# Designing a minibinder against a DUF4440 domain-containing protein

The target is a DUF4440 domain-containing protein.

Target sequence: MDLDRTKKPGLPARPHAGTLPVDERDDAALRALVRDIETGFNDKRPDVLDGAFTDDAVVVVPDGTLIRGWEALYAYHTRRLSSVVRDWRMHVSVLGLARLDQDTAVVHIRQDMRTPEGSFANHGTLVAVRRDSRWWIGALHNTNVEA

Starting minibinder: GFKLSMDIRDALVVFKQLYKHLRAKGQDDLAGEVARQIAEAERYIKAGDVSPARSREVVETLERYLDRAPVTRKELVHLLSAAGI

Backbone model:
């Protein structure tokens, strides 16, 4: 029976958030930002860890604290790297990467942490921006995953 | 027990996670003790009393509560993860 030929008004077609392919140079630069996080954390170098964050970067850390601005972030990491996380090691991997436009990308990362007490992981959402042909981190939101 | 390398601000983060853990486990008397330690640590921080000696005292108190609490090692790692970056 063909009485149901009128389709219900459907939900709109969903656009893609990622509208540009990621070329090899941008892909390498974005992955280098993520590698600097791993390197800076493992070497306990806040200058390396925070080196690519913008002046106005916003970071949400695992306890939900929101840190605004590079100076506050640098102070936070300087303290943490010399204290609670001193003996922790991090491995960072990229879960996904999407260009939102020519100067904006989102990178989803996983941070695997090893501590003297055991291991855990978190997932991060990293917003990168390109300014003057260089990629920077403008926002990072971390959340712990179940162990 | 545990030997934790952290300062007073990190210890406060972990104390707060321990409080939530104890409440979820129904350990209300011990959670009440921990809540008082949280309040004390907050007062030290507000007063700027965050010297290494003060931090050691607060961390040692946290260590004692972690030893008393019904916390497995996996649960301990979860509590500590809140103090990450």

The structures and binding effects described here are plausible, but all of them were computed and none was measured.

## 1. V77R

The first mutant changed Val77, on the binder's helix 4. In the starting design this small nonpolar side chain lay against the target's Glu117, Gly118 and Phe120. The substitution put a long, positively charged arginine there.

Predicted binding was strongly reduced, so the starting design stayed the best so far. The model did not place this mutant reliably on the target, so there are no new contacts to read. A likely reason is size: arginine is much bulkier than the valine that fitted here.

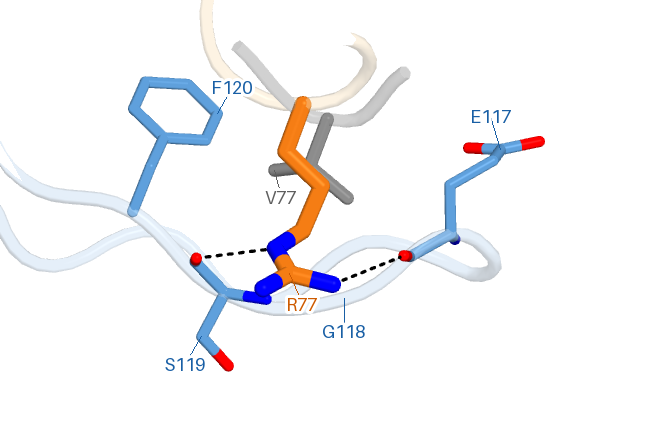
Close-up of V77R, with the old side chain in gray, the new one in orange and the target's Glu117, Gly118, Ser119 and Phe120 in blue. Only one of the repeated predictions is pictured each time, with dashes for its possible hydrogen bonds; a bond that most other predictions lack is treated as absent in the text.

## 2. S5N

Ser5 sits in the loop before the binder's helix 1, where it made only slight contact with the target's Ser83 and Val84. The substitution, made on the starting design, kept the position polar but gave it a larger side chain with an amide.

Predicted binding was essentially unchanged, and the substitution was not carried forward. Asn5 did gain contacts: its side chain hydrogen-bonded to the backbone of Ser83 and packed against that residue, and its backbone paired with that of Val84. Meanwhile, the backbone hydrogen bond between the binder's Ala82 and the target's Asp63 disappeared. The gains and the loss may have offset each other.

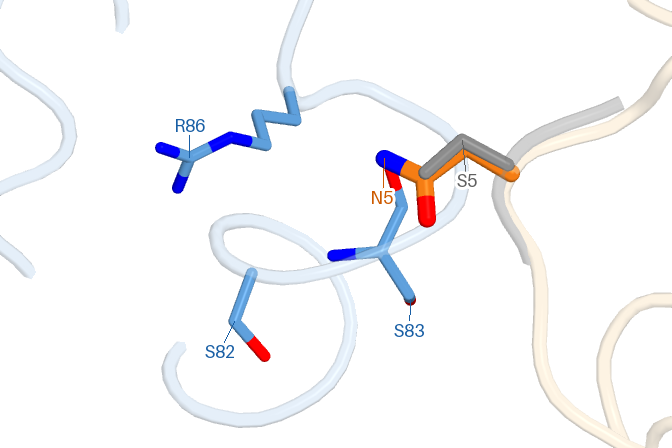
Close-up of S5N, with the target's Ser82, Ser83 and Arg86.

## 3. S81T

Ser81, on helix 4, packed against the target's Phe120 and hydrogen-bonded to Asn144, both on strands. Threonine keeps the hydroxyl group and adds one methyl, so this was a small substitution on the starting design.

The mutant nevertheless scored far below the best design so far, which did not change. The prediction gave no trustworthy placement, so the fate of the Asn144 hydrogen bond is unknown. Since the hydroxyl was retained, the extra methyl is the likelier problem, which would suggest there is little spare room at this position.

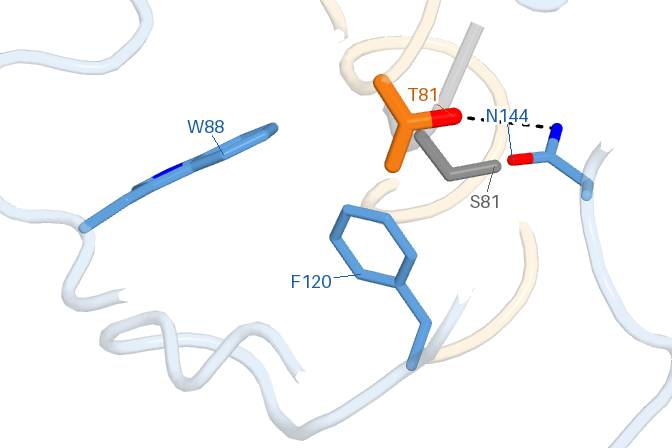
Close-up of S81T, with the target's Trp88, Phe120 and Asn144.

## 4. A82L

Next along helix 4 is Ala82. Its backbone hydrogen-bonded to the backbone of the target's Asp63, a loop residue, and its small side chain rested against the same residue. Leucine is also nonpolar but considerably larger.

The predicted effect was negative, and the starting design was kept. No dependable bound arrangement came out of the model for Leu82. Size is the plain difference between the two side chains, so crowding beside Asp63 is a reasonable inference.

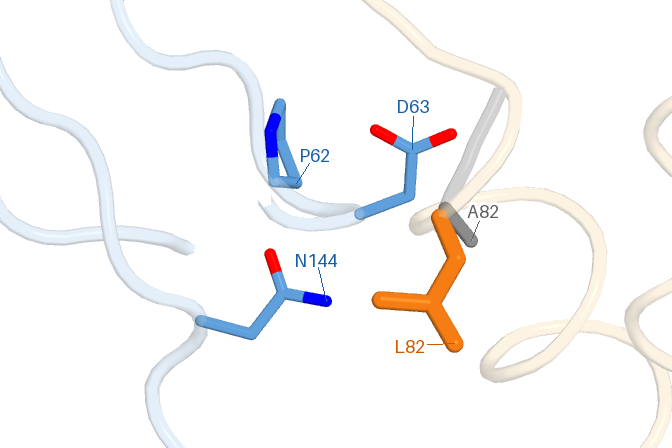
Close-up of A82L, with the target's Pro62, Asp63 and Asn144.

## 5. K74W

Lys74, also on helix 4, sat at the margin of the interface and only grazed Ala147 at the target's C-terminal end. The substitution exchanged a flexible, positively charged side chain for a large aromatic one.

Predicted binding was reduced by a wide margin, and the best design so far stood. The mutant's position on the target could not be predicted with confidence. The original contacts do not explain so large a drop, because Lys74 had very little to lose.

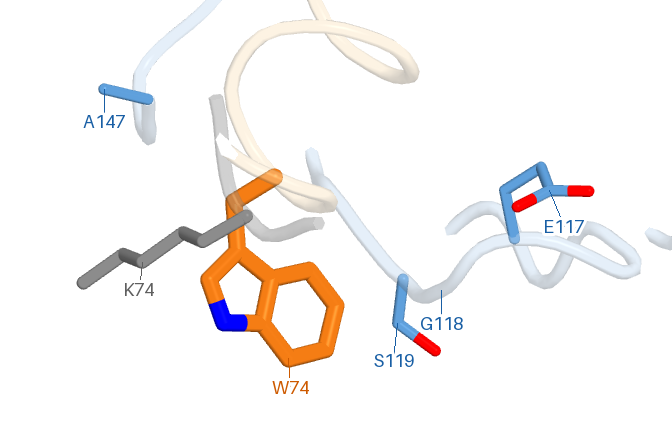
Close-up of K74W, with the target's Glu117, Gly118, Ser119 and Ala147.

## 6. D10E

Asp10, on the binder's helix 1, formed salt bridges with the target's Arg79 and Arg80. It also hydrogen-bonded to Ser83 and packed on Arg80 and Val84. Glutamate has the same negative charge on a side chain one carbon longer.

This mutant scored far below the starting design, which remained the best so far. The model offered no settled pose, so it is unclear which contacts survived. Because the charge was unchanged, the added length is the likely culprit: this site seems to need a short acid.

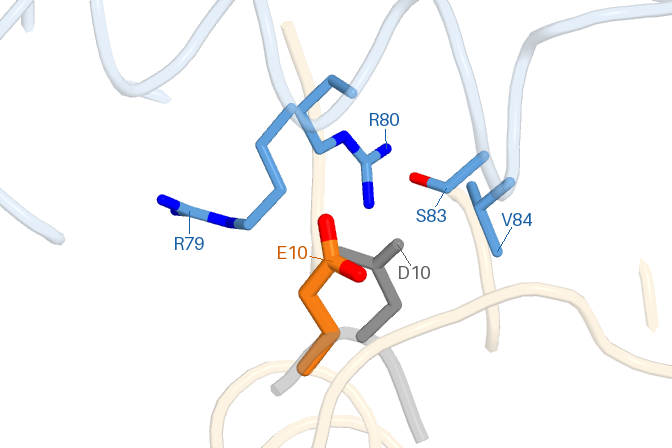
Close-up of D10E, with the target's Arg79, Arg80, Ser83 and Val84.

## 7. R73L

Arg73, on helix 4, packed on the target's Glu117, a loop residue, and formed a salt bridge with it. Leucine can offer nonpolar contact but has no charge.

The predicted effect was strongly negative, and the substitution was dropped. No new contacts can be described, since the placement was too uncertain. The simplest inference is that Glu117 was left without its positively charged partner.

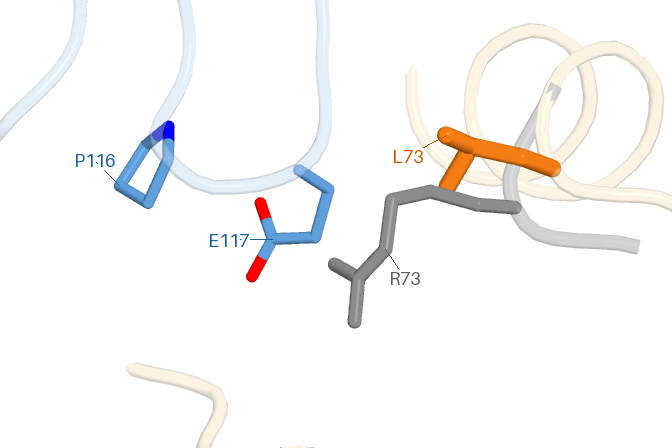
Close-up of R73L, with the target's Pro116 and Glu117.

## 8. A83P

Ala83 lies at the end of helix 4. Its backbone hydrogen-bonded to the target's Arg80, and its side chain packed on Val84. The substitution on the starting design brought in proline, whose ring restricts the backbone.

Predicted binding was reduced, and the best design so far did not change. This time the contacts could be read. Pro83 packed on Arg80, and its backbone hydrogen bond went to Tyr76 instead. The binder's Leu80 gained a backbone hydrogen bond to Arg80 and packing on Trp88. In exchange, Arg9 no longer packed on Arg79, and Asp10 lost its hydrogen bond to Ser83 and its packing on Val84. Those losses around helix 1 may have outweighed the gains.

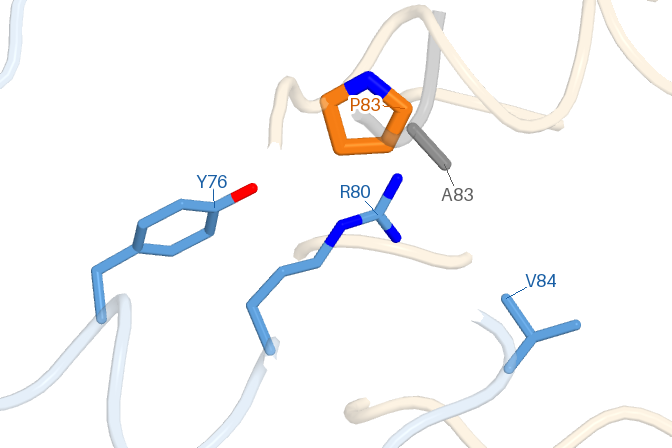
Close-up of A83P, with the target's Tyr76, Arg80 and Val84.

## 9. D7Q

Asp7, in the loop leading into helix 1, packed on the target's Arg79 and formed a salt bridge with it. Glutamine is polar but neutral, and also longer.

The mutant came out far worse in predicted binding than the starting design, which was retained. Its pose was too poorly defined to list contacts. Loss of the negative charge facing Arg79 is the likely reason, though the change in length could also contribute.

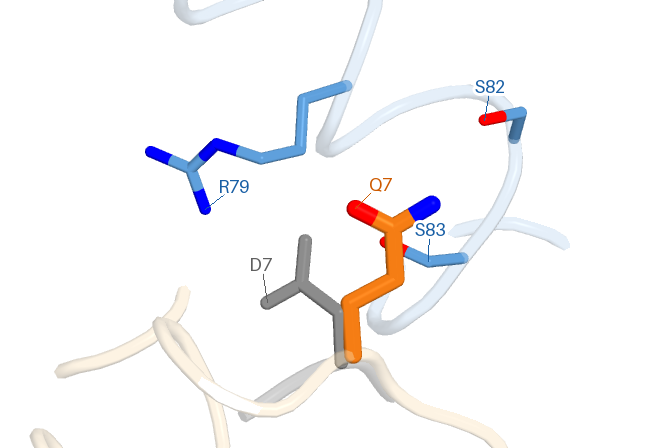
Close-up of D7Q, with the target's Arg79, Ser82 and Ser83.

## 10. G84S

Gly84 follows helix 4 in the binder's C-terminal loop. With no side chain, it contributed backbone hydrogen bonds to the target's Tyr76 and Arg80. Serine adds a small polar side chain.

Predicted binding was improved, and G84S was carried forward as the best design so far. Ser84 kept both backbone hydrogen bonds and also packed on Phe120. Elsewhere, the backbone of Asp7 now hydrogen-bonded to Ser83, and Leu80 reached Trp88, while the backbone pairing of Ala82 with Asp63 was lost. The added contact with Phe120 probably helped, as serine is small enough to fit without disturbing the backbone bonds.

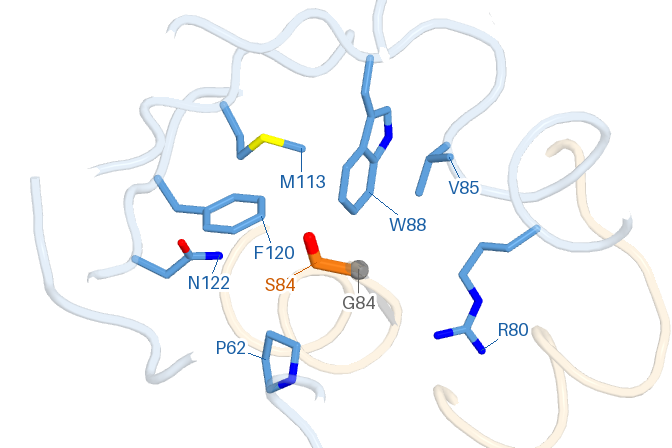
Close-up of G84S, with the target's Pro62, Arg80, Val85, Trp88, Met113, Phe120 and Asn122.

## 11. V77I

This mutant returned to Val77, now in the G84S design. Valine still packed on the target's Glu117, Gly118 and Phe120. Isoleucine is nonpolar too, and just one carbon larger.

It scored below the best design so far, so Val77 was kept. Ile77 touched the same three target residues, but the backbone hydrogen bond from the neighboring Ser81 to Asn144 was gone. The slightly larger side chain may have shifted the helix enough to cost that bond.

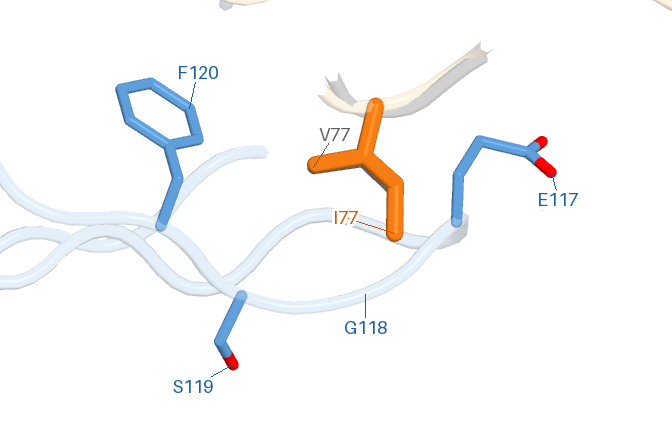
Close-up of V77I, with the target's Glu117, Gly118, Ser119 and Phe120.

## 12. D10P

Asp10 was substituted again, this time in the G84S design. There it held salt bridges with Arg79 and Arg80, a hydrogen bond to Ser83 and another to the backbone of Val84, and packed on Arg80 and Val84. Proline has no charge and no polar side-chain group.

Predicted binding was sharply reduced, and G84S remained the best design so far. The bound arrangement was not reliably predicted. Proline cannot replace the salt bridges or side-chain hydrogen bonds of aspartate, which is probably reason enough.

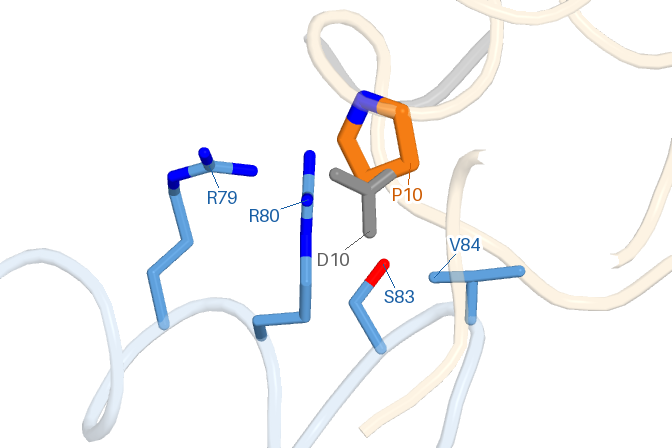
Close-up of D10P, laid onto the earlier design's pose, with the target's Arg79, Arg80, Ser83 and Val84.

## 13. L80F

Leu80, on helix 4, packed on the target's Trp88 and Glu117 in the G84S design. Phenylalanine replaced a branched nonpolar side chain with a larger, flat aromatic one, next to an aromatic target residue.

The predicted effect was strongly negative, and Leu80 stayed. The model gave no clear view of how Phe80 would sit. Both side chains are nonpolar, so size or shape is the more likely issue.

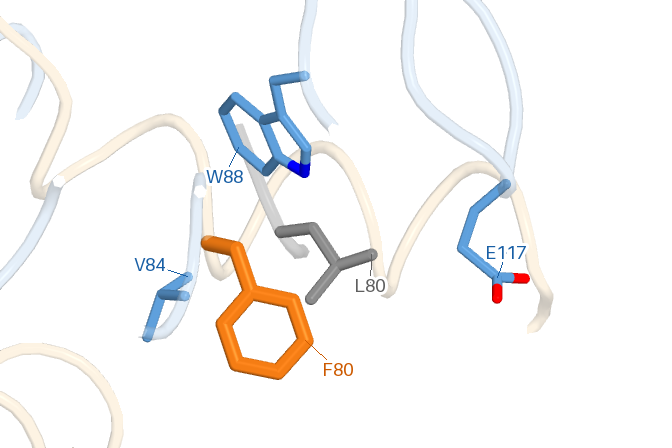
Close-up of L80F, with the target's Val84, Trp88 and Glu117.

## 14. H78R

His78 is on helix 4 but had no lasting contact with the target in the G84S design. Arginine is longer and carries a full positive charge.

Predicted binding was improved, and H78R joined G84S in the best design so far. The contacts do not explain why: Arg78 had no lasting target contact either, and the only recorded change was that Ala82 stopped packing on Asp63.

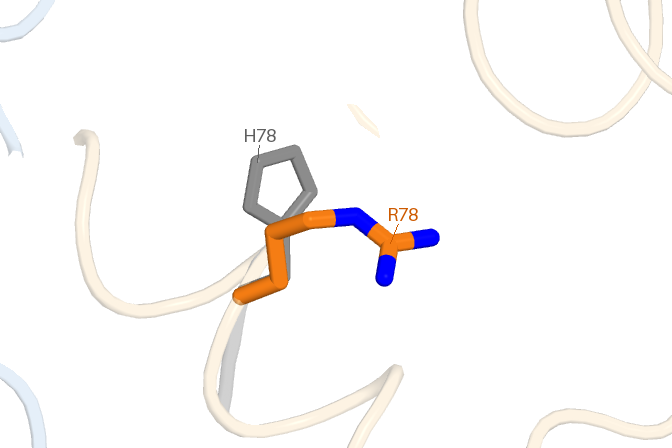
Close-up of H78R, where no target residue is close enough to be drawn.

## 15. R9E

Arg9, on helix 1, packed on the target's Arg79, placing two positive charges close together. Glutamate reversed the binder's charge at this position, on top of G84S and H78R.

The mutant scored above the previous best and replaced it. Glu9 still packed on Arg79 but now formed a salt bridge with it, and Ala82 again packed on Asp63. Turning a repulsion into an attraction is the likely reason for the predicted gain.

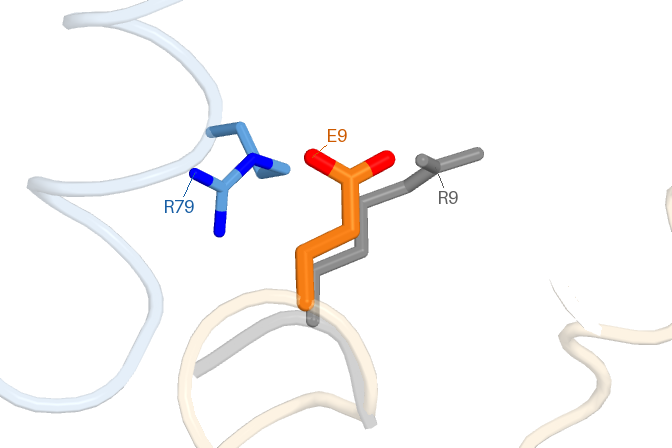
Close-up of R9E, with the target's Arg79.

## 16. D10V

The last mutant changed Asp10 in the design carrying G84S, H78R and R9E. Asp10 had salt bridges with Arg79 and Arg80, hydrogen bonds to Ser83 and the backbone of Val84, and packing on Val84. Valine is of similar size but nonpolar.

Predicted binding was greatly reduced, and the substitution was not kept. Val10 retained only the packing on Val84. Ser84 gained a backbone hydrogen bond to Tyr76, but Asp7 lost its salt bridge with Arg79 and its backbone hydrogen bond to Ser83, and Glu9 no longer packed on Arg79. Losing the charge of Asp10 beside two arginines is the likely main cause.

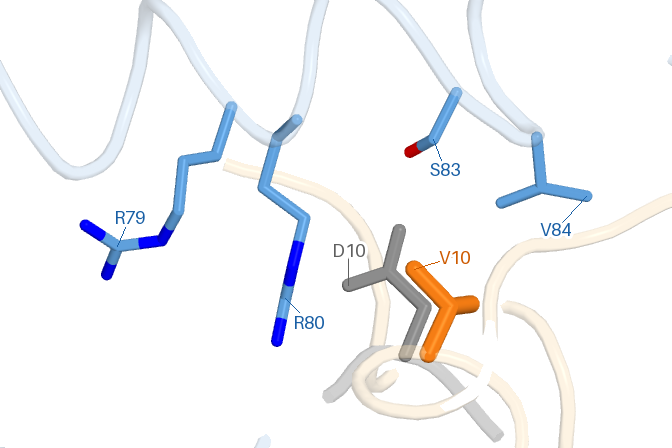
Close-up of D10V, with the target's Arg79, Arg80, Ser83 and Val84.

## The final design

The best design overall carries G84S, H78R and R9E, and its predicted binding is far better than that of the starting design.

Final sequence: GFKLSMDIEDALVVFKQLYKHLRAKGQDDLAGEVARQIAEAERYIKAGDVSPARSREVVETLERYLDRAPVTRKELVRLLSAASI

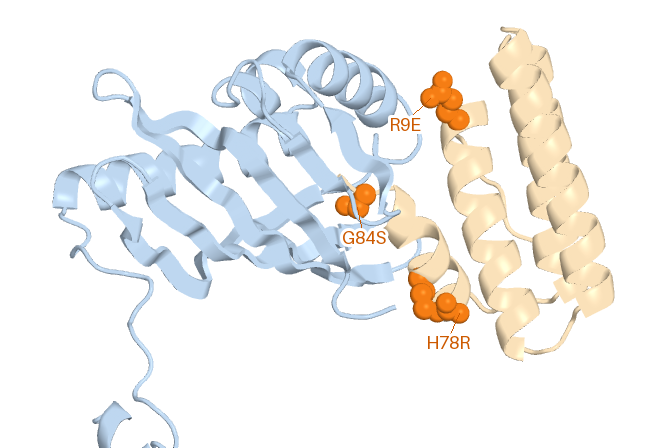
The whole final complex, with the target in pale blue, the binder in pale orange and the side chains that differ from the start as orange spheres.

## What this target wants from a binder

The predictions favor negative charge facing the target's Arg79 and Arg80. Asp10 looks the most demanding: glutamate, proline and valine all scored far below it, so both its charge and its short length seem to matter. Asp7 also appears to need its acid, and at position 9 glutamate was favored over arginine.

On helix 4 the preference reverses at Glu117, where Arg73 supplies the matching positive charge. Around it, the predictions favor compact side chains that fit closely: Val77 over isoleucine or arginine, Leu80 over phenylalanine, Ser81 over threonine and Ala82 over leucine. At the end of that helix, Ala83 was preferred to proline, and a small serine at position 84 could touch Phe120 while keeping a backbone hydrogen bond to Arg80.

Two results at the edge are less clear. Arginine at position 78 was favored without a contact to explain it when it was introduced, though it packs on Ala147 in the final model. Tryptophan at position 74 was strongly disfavored, also without a clear reason. Position 5 seems tolerant, as asparagine there changed little.

The predictions therefore advise against placing positive charge beside Arg79, removing the acids at 7 and 10 or the arginine at 73, and adding bulk to the tightly packed face of helix 4.